Interviewer: What is the target?

Designer: A hemerythrin family protein from Christensenella, possibly just one domain of it.

Interviewer: And the site?

Designer: A mostly helical surface, with hydrophobic side chains lying among polar and charged ones. The complexes are computer models, so both the structures and the binding outcomes are predictions rather than measurements.

Interviewer: The target sequence is: MIDSEHRQLFQAISNLLDACSQGKGRTQIETTIQFLNNYVGKHFSGEERLQMESKYSDYPAHKRFRDGYKQKMAQVTNELTVNGVNVSSVDKVNEAAGLLVAHIHTEDKRLA

The starting binder, an antibody Fv, is: VH: EVQLLQSGAELVRPGALVKLSCKASGFTYSGNFIHWVKQRPEQGLEWFGWIILKYGVAIYDPKFQGKASITADTSSNTAYLQLSSLTSEDTAVYYCAGQQLIGTGLQYWGQGTSVTVSS VL: DVLMTQTPLSLPVSLGDQASISCRSSQSVDEKYTLTFFEWYLQKPGQSPKLLIYKISNRASGVPDRFSGSGSGTDFTLKISRVEAEDLGVYYCFQFRDGLGTFGGGTKLEIK

In silico complex, binder last:
């Protein structure tokens, strides 16, 4: 069962994908991305602390993924800010959403 | 036009290994997803996994872990399904299905690959 | 694990009838902070499946407006306002939840 922080993250991603697929305005996209970046940052910090406390053997690999994901979301935010909603920015958002789904599903099973 | 072209029918013996392919073309987005679906004769659809084609990251239904391996070759835009330790229960049509954007459904389907495991 | 239960298993109709197919999920689509998507598919004899409805009620490209999807929570319905010969086949509901997909068992729409 996914915890409440993962559920909040999933809803934020769903809202972002809806906005992108519906062609909604730049301001709504930027607001959703900022919310997602803040939430993902808080969530990954919580996971990192739990992994260190449990001496989780895959910690270095999961930290690398989480740091890389934060970097990718920053790139997506910048792309949307500079160029707005277009094929390239939707592609990056979609890619980030897919990777996050895969990460959360895999990580939750290992930590649970 | 988006197309998923699957490899041809396979007739194999129990205990063998088979590798099926699904070549994707015409997708607008590079971060597309390929899903695999099994259908045994006169049975319903069974979803068993998907892959992020660009990164080769696969997720499986637990029932199919150890049986199935989903991989990708990004240079040829091709997803692969490898089935191991084949039994009569693996006799089925295997579909690949493509999804350009998460949340918009499995819009594109390959023609299916028939795998027959005969003793 | 998600369980998708379709009723009826077989639905005999006359051409021109209204048809209604139900799908019940063991896990709510409306569960807060869960990334989940609900879809309907049609498989005609000898063909690959075809997407009809995504995100509960959105018709896929090229799907006639006689098809409509509705529902929330755990209960979903596909309606066909006037059945035509090309509508015959097996209908499947599908939930993609937290990175895992599950099909319902199918409902065969057939002529009386």
């Amino acid at each position: 069962m996914i915890d409440s922080e993962h559920r909040q993250l999933f809803q934020a991603i769903s809202n972002l994908l809806d906005a992108c697929s519906q062609g909604k305005g730049r301001t709504q996209i930027e607001t959703t991305i900022q919310f997602l970046n803040n939430y993902v940052g808080k969530h990954f910090s919580g996971e990192e602390r739990l992994q260190m406390e449990s001496k989780y053997s895959d910690y270095p690999a999961h930290k690398r993924f989480r740091d890389g994901y934060k970097q990718k979301m920053a790139q997506v935010t910048n792309e949307l800010t500079v160029n707005g909603v277009n094929v390239s920015s939707v592609d990056k958002v979609n890619e980030a959403a897919g990777l996050l789904v895969a990460h959360i599903h895999t990580e939750d099973k290992r930590l649970a | 036009e988006v197309q998923l072209l699957q490899s041809g029918a396979e007739l194999v013996r129990p205990g063998a290994l088979v590798k099926l392919s699904c070549k994707a073309s015409g997708f607008t987005y590079s971060g597309n997803f390929i899903h695999w679906v099994k259908q045994r004769p006169e049975q319903g659809l069974e979803w068993f996994g998907w892959i992020i084609l660009k990164y080769g990251v696969a997720i499986y239904d637990p029932k199919f872990q150890g049986k199935a391996s989903i991989t990708a070759d990004t240079s040829s835009n091709t997803a692969y399904l490898q089935l191991s330790s084949l039994t009569s229960e693996d006799t089925a049509v295997y579909y690949c299905a493509g999804q350009q954007l998460i949340g918009t459904g499995l819009q594109y389907w390959g023609q299916g690959t028939s795998v027959t495991v005969s003793s | 694990d998600v369980l998708m239960t379709q009723t009826p298993l077989s639905l005999p109709v006359s051409l021109g009838d209204q048809a209604s197919i139900s799908c019940r999920s063991s896990q709510s689509v409306d569960e807060k902070y869960t990334l989940t998507f609900f879809e309907w598919y049609l498989q005609k004899p000898g063909q690959s499946p075809k997407l009809l409805i995504y995100k509960i009620s959105n018709r896929a490209s090229g799907v006639p407006d006689r098809f409509s999807g509705s529902g929330s929570g755990t209960d979903f319905t596909l309606k066909i306002s006037r059945v035509e010969a090309e509508d015959l086949g097996v209908y499947y509901c599908f939930q993609f939840r937290d990175g895992l997909g599950t099909f319902g068992g199918g409902t065969k729409l057939e002529i009386k």

How do we refer to residues?

Designer: Numbering is sequential along each chain, not by an antibody scheme. Binder residues carry VH or VL, and all others are the target's. Each design is made from the best so far, the parent, and compared with it.

Interviewer: Take VH Ile102→Val + VL Gln27→Arg. In CDR-H3, VH Ile102 packs against Leu17 and Ala97, and its backbone hydrogen-bonds to Asn94. VL Gln27 has no steady contact. How would you describe the impact on binding?

Designer: Negative, the prediction says, so the parent stays. VH Val102 keeps Ala97 and Asn94 but trades Leu17 for Phe10, while VL Arg27 makes no lasting contact. The shorter valine may underfill this hydrophobic spot, though the mutations aren't separated.

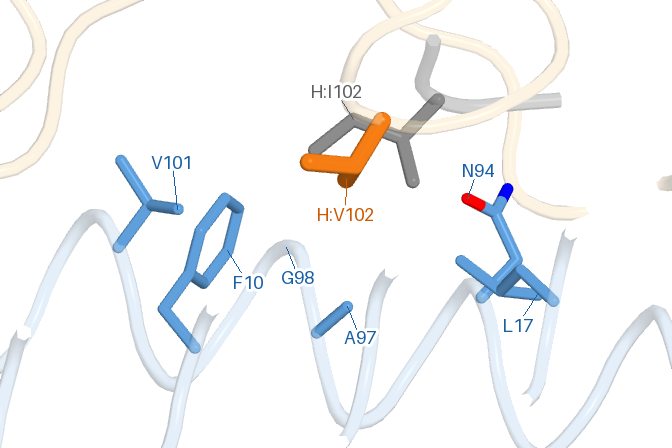
VH Ile102→Val near Phe10, Leu17 and Ala97, with the old side chain gray, the new one orange and target residues blue. In every panel, a dashed line is a polar contact in that particular model; only those that persist from model to model count as bonds in the text.

Interviewer: VL Tyr33, in CDR-L1, lies against Arg7 and Gln8 and shares a backbone hydrogen bond with Arg7. Does VL Tyr33→Gly impair binding?

Designer: No, predicted binding improves, and this becomes the parent. The glycine backbone hydrogen-bonds to Arg7 and Gln11, although VL Lys55 loses a salt bridge to Asp18. Removing the side chain probably lets the loop settle closer to the helix.

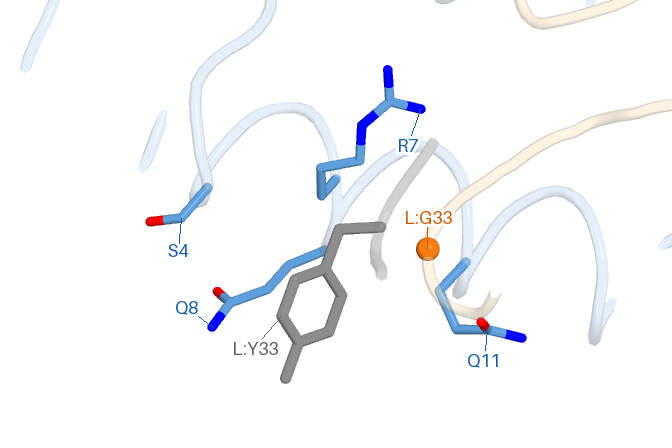
VL Tyr33→Gly beside Arg7, Gln8 and Gln11.

Interviewer: How does VL Gly33→Thr change affinity, at the residue making those backbone bonds?

Designer: It lowers predicted affinity sharply, so glycine stays. Threonine loses both bonds and only grazes Arg7, and VL Leu35 comes away from Ile13 and Ser14. A side chain branching so near the backbone may prevent the loop's close fit.

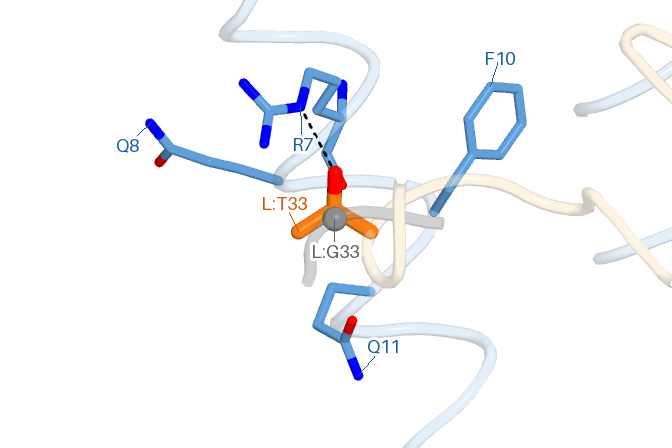
VL Gly33→Thr with Arg7, Phe10 and Gln11.

Interviewer: Consider VH Ile102→His + VL Asp98→Val. The isoleucine still touches Leu17 and Ala97. VL Asp98, in CDR-L3, forms a salt bridge with Arg7, packs against Phe10 and hydrogen-bonds to His105 through its backbone. What is the impact?

Designer: Strongly negative in the model, and neither mutation is kept. VH His102 loses Leu17, and VL Val98 retains only the His105 bond. A polar ring may suit the hydrophobic patch poorly, but either mutation could be responsible.

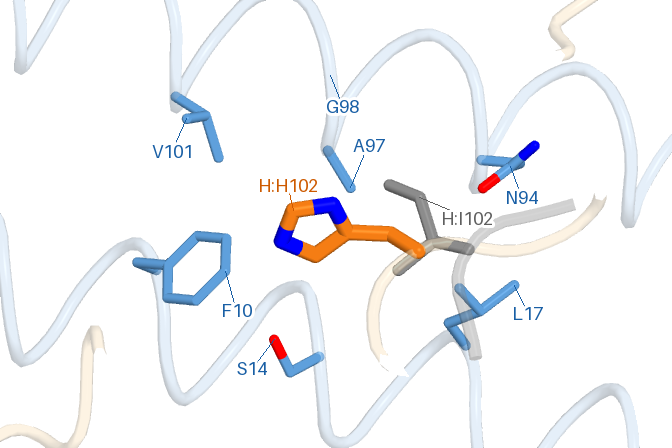
VH Ile102→His among Leu17, Asn94, Ala97 and Val101.

Interviewer: VH Gly103 has no steady contact, and VL Asp98 still pairs with Arg7. Does VH Gly103→Trp + VL Asp98→Asn impair binding?

Designer: No, computed binding improves, and both carry forward. VH Trp103 spreads across Leu17, Cys20, Ser21 and Val90. VL Asn98 keeps Phe10 and His105 but gives up the salt bridge, and Arg7 pairs with VL Glu31 instead. Burying more surface under the tryptophan is a plausible reason, though the gain belongs to the pair.

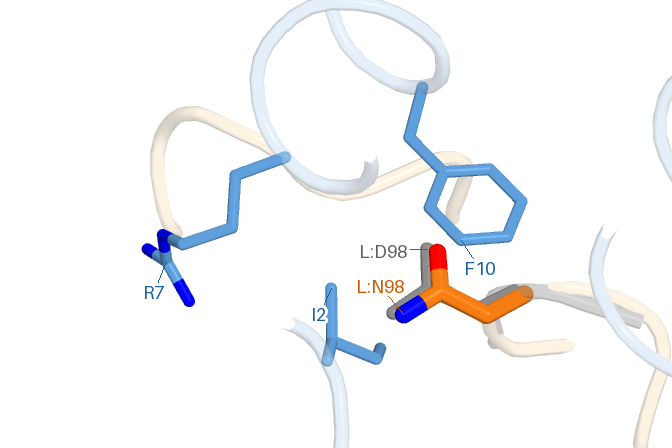
VL Asp98→Asn near Ile2, Arg7 and Phe10.

Interviewer: Now VH Tyr29→Leu + VL Asn98→Tyr. VH Tyr29, in CDR-H1, rests on Val87, Val90 and Asp91, while VL Asn98 meets Phe10 and His105. How does affinity change?

Designer: It is predicted to fall, so the parent stands. VH Leu29 touches only Asp91. VL Tyr98 adds contact with Ile2 and a hydrogen bond to Arg7, yet VH Leu101 loses Val90 and VL Leu35 loses Leu17. The added contacts may come at the expense of packing elsewhere.

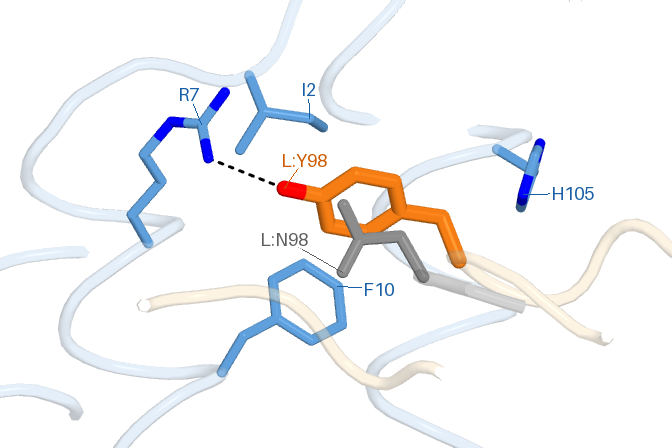
VL Asn98→Tyr with Ile2, Arg7, Phe10 and His105.

Interviewer: VH Lys54, in CDR-H2, has a salt bridge to Glu95, and VH Trp103 covers Leu17, Cys20, Ser21 and Val90. How would you describe VH Lys54→Thr + VH Trp103→Phe?

Designer: Negative for predicted binding, so both are dropped. Threonine hardly reaches Glu95, and the smaller phenylalanine ring holds only Leu17 and Ser21. Lost charge pairing, lost coverage or both could explain it.

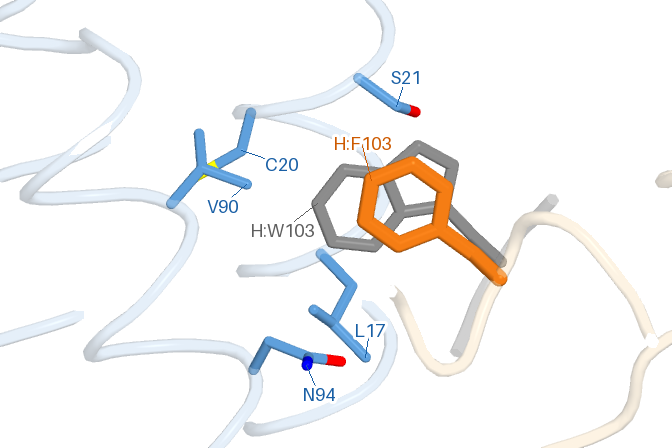
VH Trp103→Phe against Leu17, Cys20, Ser21 and Val90.

Interviewer: In this parent, VH Ile102 touches Leu17 and keeps its backbone bond to Asn94. Does VH Ile102→Phe impair binding?

Designer: No, modelled binding improves, making this the new parent. The ring keeps Leu17 and reaches Ala97, Gly98 and Val101, with the Asn94 bond intact. Alanine and glycine leave room on a helix surface, and a large nonpolar ring probably fills it better than isoleucine. This mutation comes alone, so it earns the credit.

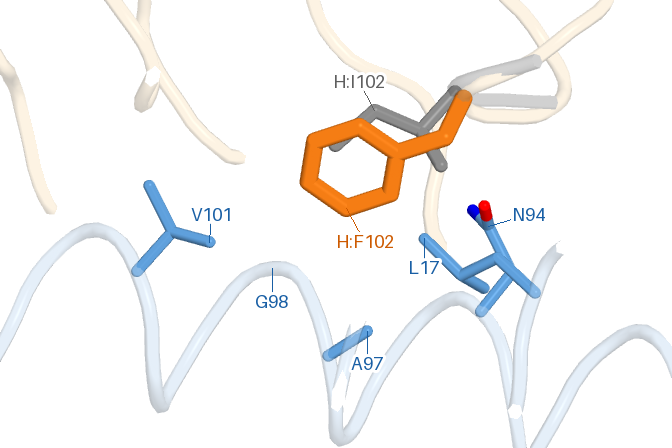
VH Ile102→Phe among Leu17, Ala97, Gly98 and Val101.

Interviewer: VH Tyr29 now touches Val87 and Asp91. How does VH Tyr29→Leu by itself change affinity?

Designer: Predicted affinity is about the same, and the parent stays. Leucine keeps Asp91 and lets go of Val87, which apparently contributes little. That points toward VL Tyr98 as the problem in the earlier pair, although the parent was different then.

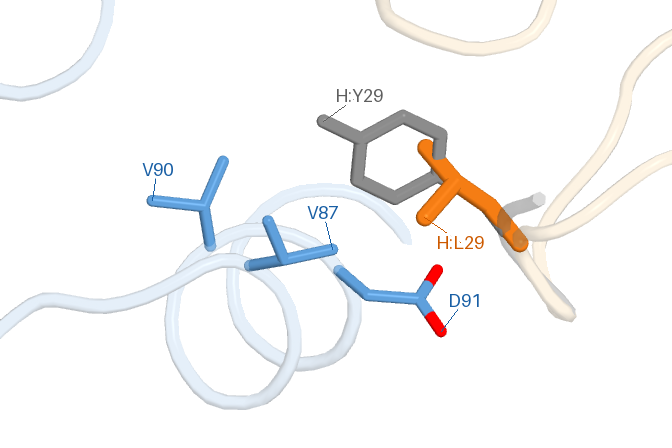
VH Tyr29→Leu beside Val87, Val90 and Asp91.

Interviewer: And the impact of VH Tyr29→Arg, starting from those same contacts?

Designer: Negligible, according to the model, so tyrosine remains. Arginine forms a salt bridge with Asp91, but VH Ser30 and VH Gly31 each lose a hydrogen bond to that residue, and VH Ser30 gains one to Glu95. It looks like an even exchange of polar interactions.

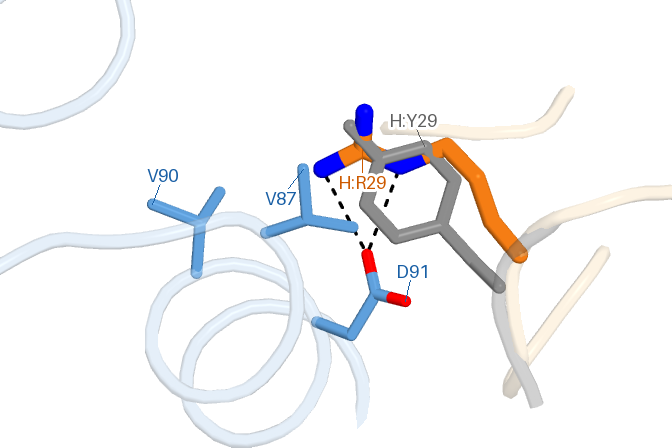
VH Tyr29→Arg with Val87, Val90 and Asp91.

Interviewer: VL Gly33 now bonds to Gln11 through its backbone, and VL Asn98 still meets Phe10 and His105. Does VL Gly33→Asn + VL Asn98→Gln impair binding?

Designer: Yes, predicted binding is weaker, and neither carries forward. VL Gln98 keeps the same contacts. VL Asn33 leans on Gln11 without the hydrogen bond, and neighboring VL Lys32 loses its backbone bond to Arg7. I suspect a disturbed CDR-L1, but the pair leaves that open.

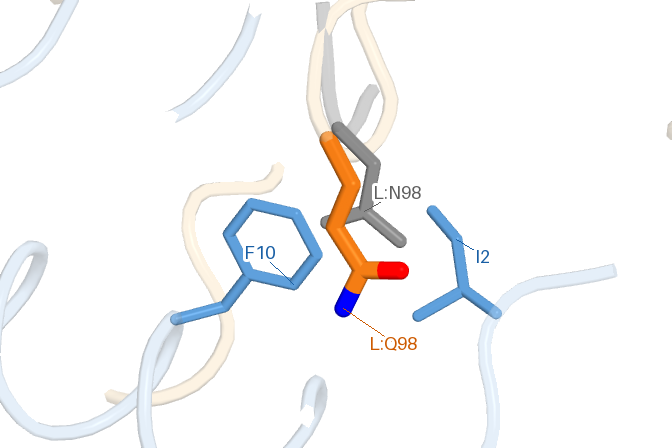
VL Asn98→Gln near Ile2 and Phe10.

Interviewer: How does VH Trp103→Pro + VL Asn98→Gly change affinity? The tryptophan spans Leu17, Cys20, Ser21 and Val90, and the asparagine touches Phe10 and His105.

Designer: Computed affinity drops steeply, so the parent holds. Proline only brushes Leu17, and glycine makes faint contact with Val101 and His105. Packing is stripped from two places at once, and both mutations could also reshape their loops.

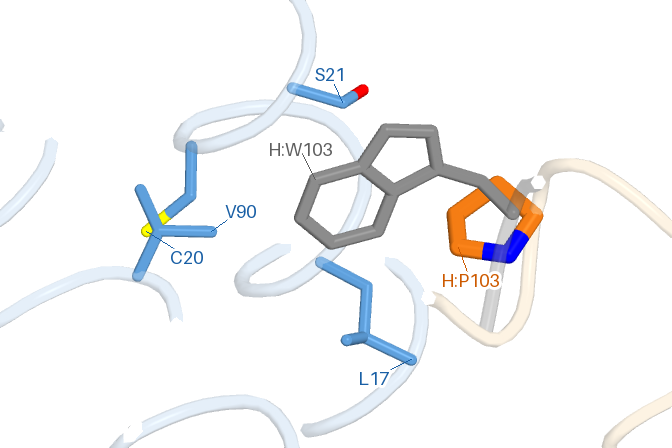
VH Trp103→Pro with Leu17, Cys20, Ser21 and Val90.

Interviewer: How would you describe VH Tyr29→Asn, replacing the ring against Val87 and Asp91?

Designer: Negligible in the prediction, and it isn't kept. Asparagine touches only Asp91, and VH Gly31 loses its backbone bond there. With nonpolar, charged and small polar replacements all tolerated, this side chain seems to carry little of the interface.

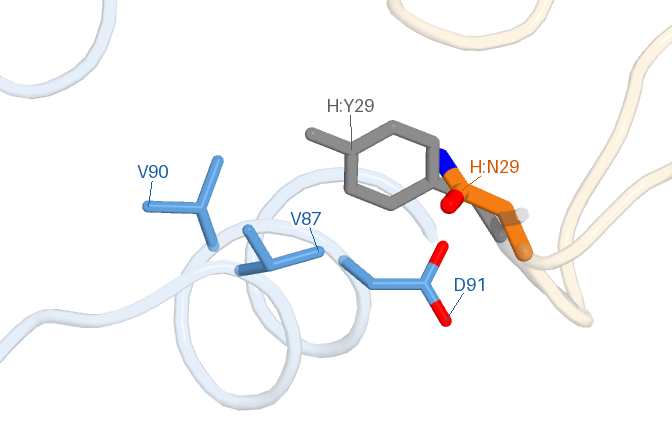
VH Tyr29→Asn beside Val87, Val90 and Asp91.

Interviewer: VH Ile59 packs against Val101, Ala102 and His105. Does VH Ile59→Ser impair binding?

Designer: No, predicted binding is left essentially intact, and the parent stays. Serine makes only slight contact with Ala102. The contacts don't explain why losing that packing costs so little.

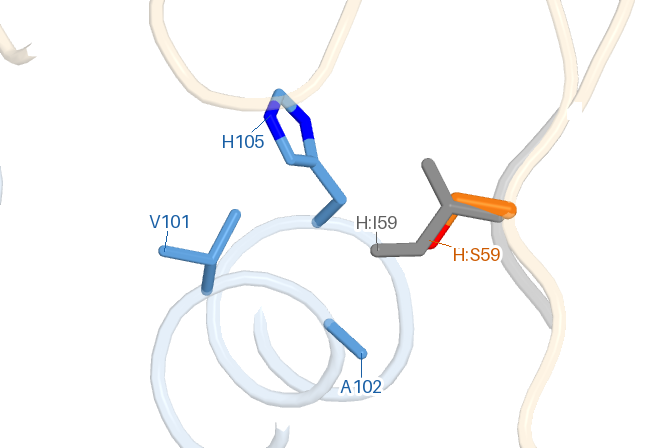
VH Ile59→Ser near Val101, Ala102 and His105.

Interviewer: How does VL Gly33→Asp change affinity, given the glycine's backbone bond to Gln11?

Designer: It lowers predicted affinity, so glycine remains. Aspartate keeps that bond and lies against Arg7 without forming a salt bridge, while VH Lys54 and VH Ile59 lose some packing. Glycine's small size or backbone flexibility probably matters more than a nearby opposite charge.

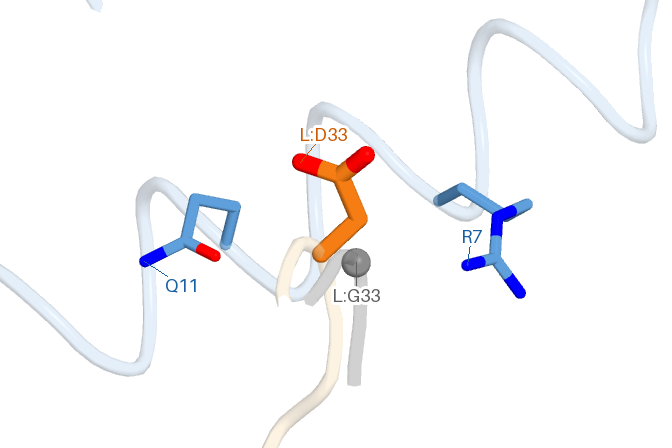
VL Gly33→Asp with Arg7 and Gln11.

Interviewer: Take VH Phe102→Glu + VL Gly33→Ala. The phenylalanine sits among Leu17, Ala97, Gly98 and Val101, and the glycine bonds to Gln11. What is the impact?

Designer: Severely negative in the prediction, and both are discarded. The model cannot place this binder reliably, so there are no new contacts to trust. Burying a charge among nonpolar residues is likely costly, and alanine may add to the problem.

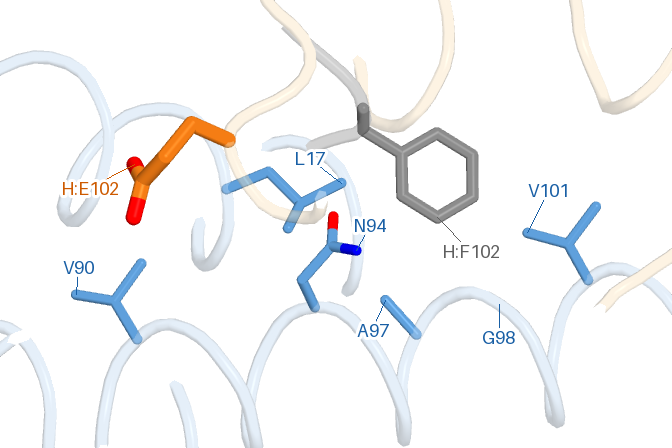
VH Phe102→Glu, laid onto the parent's pose, with Leu17, Ala97, Gly98 and Val101.

Interviewer: VH Gly31 hydrogen-bonds to Asp91 through its backbone. Does VH Gly31→Asp impair binding?

Designer: No, computed binding is about unchanged, and the parent is retained. Aspartate loses the bond and scarcely touches Asp91. Acidic neighbors might be expected to repel it, but this part of CDR-H1 seems forgiving.

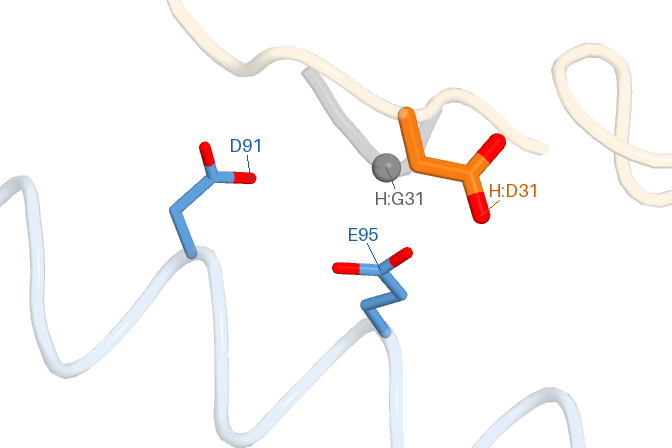
VH Gly31→Asp near Asp91 and Glu95.

Interviewer: Which design is best overall?

Designer: The one with VH Ile102→Phe + VH Gly103→Trp + VL Tyr33→Gly + VL Asp98→Asn. It is predicted to bind far better than the start, and its interface is modelled with confidence.

Its sequence is: VH: EVQLLQSGAELVRPGALVKLSCKASGFTYSGNFIHWVKQRPEQGLEWFGWIILKYGVAIYDPKFQGKASITADTSSNTAYLQLSSLTSEDTAVYYCAGQQLFWTGLQYWGQGTSVTVSS VL: DVLMTQTPLSLPVSLGDQASISCRSSQSVDEKGTLTFFEWYLQKPGQSPKLLIYKISNRASGVPDRFSGSGSGTDFTLKISRVEAEDLGVYYCFQFRNGLGTFGGGTKLEIK

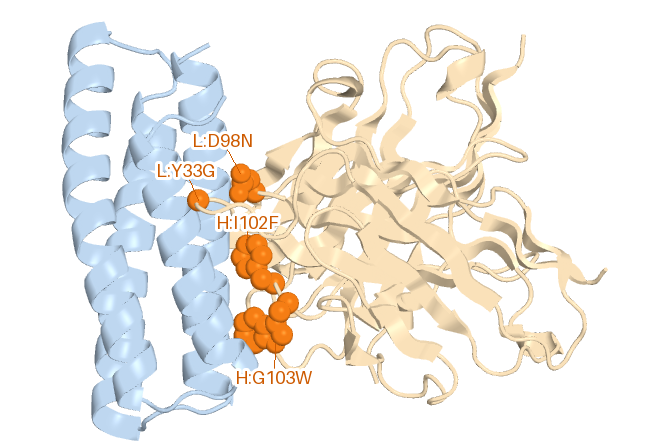
The whole final complex, with the target pale blue, the binder pale orange and side chains that differ from the start as orange spheres.

Interviewer: What does this target want from a binder?

Designer: The predictions favor large aromatics in CDR-H3. Phenylalanine at VH 102 fills the space around Leu17, Ala97, Gly98 and Val101 while its backbone bonds to Asn94. Tryptophan at VH 103 extends the coverage to Cys20, Ser21 and Val90, though its effect is only seen in pairs.

In the light chain, they favor glycine at VL 33, with the loop's backbone bonding to Arg7 and Gln11, and asparagine at VL 98, against Phe10 and His105. The salt bridges from VL Glu31 to Arg7 and VH Lys54 to Glu95 look worth keeping, although neither is tested alone. VH 29, VH 31 and VH 59 tolerate the replacements tried.

They argue against adding a side chain at VL 33 and, less certainly, against small or polar residues at VH 102 and a smaller one at VH 103. An extra contact or salt bridge may bring nothing if the surrounding fit suffers.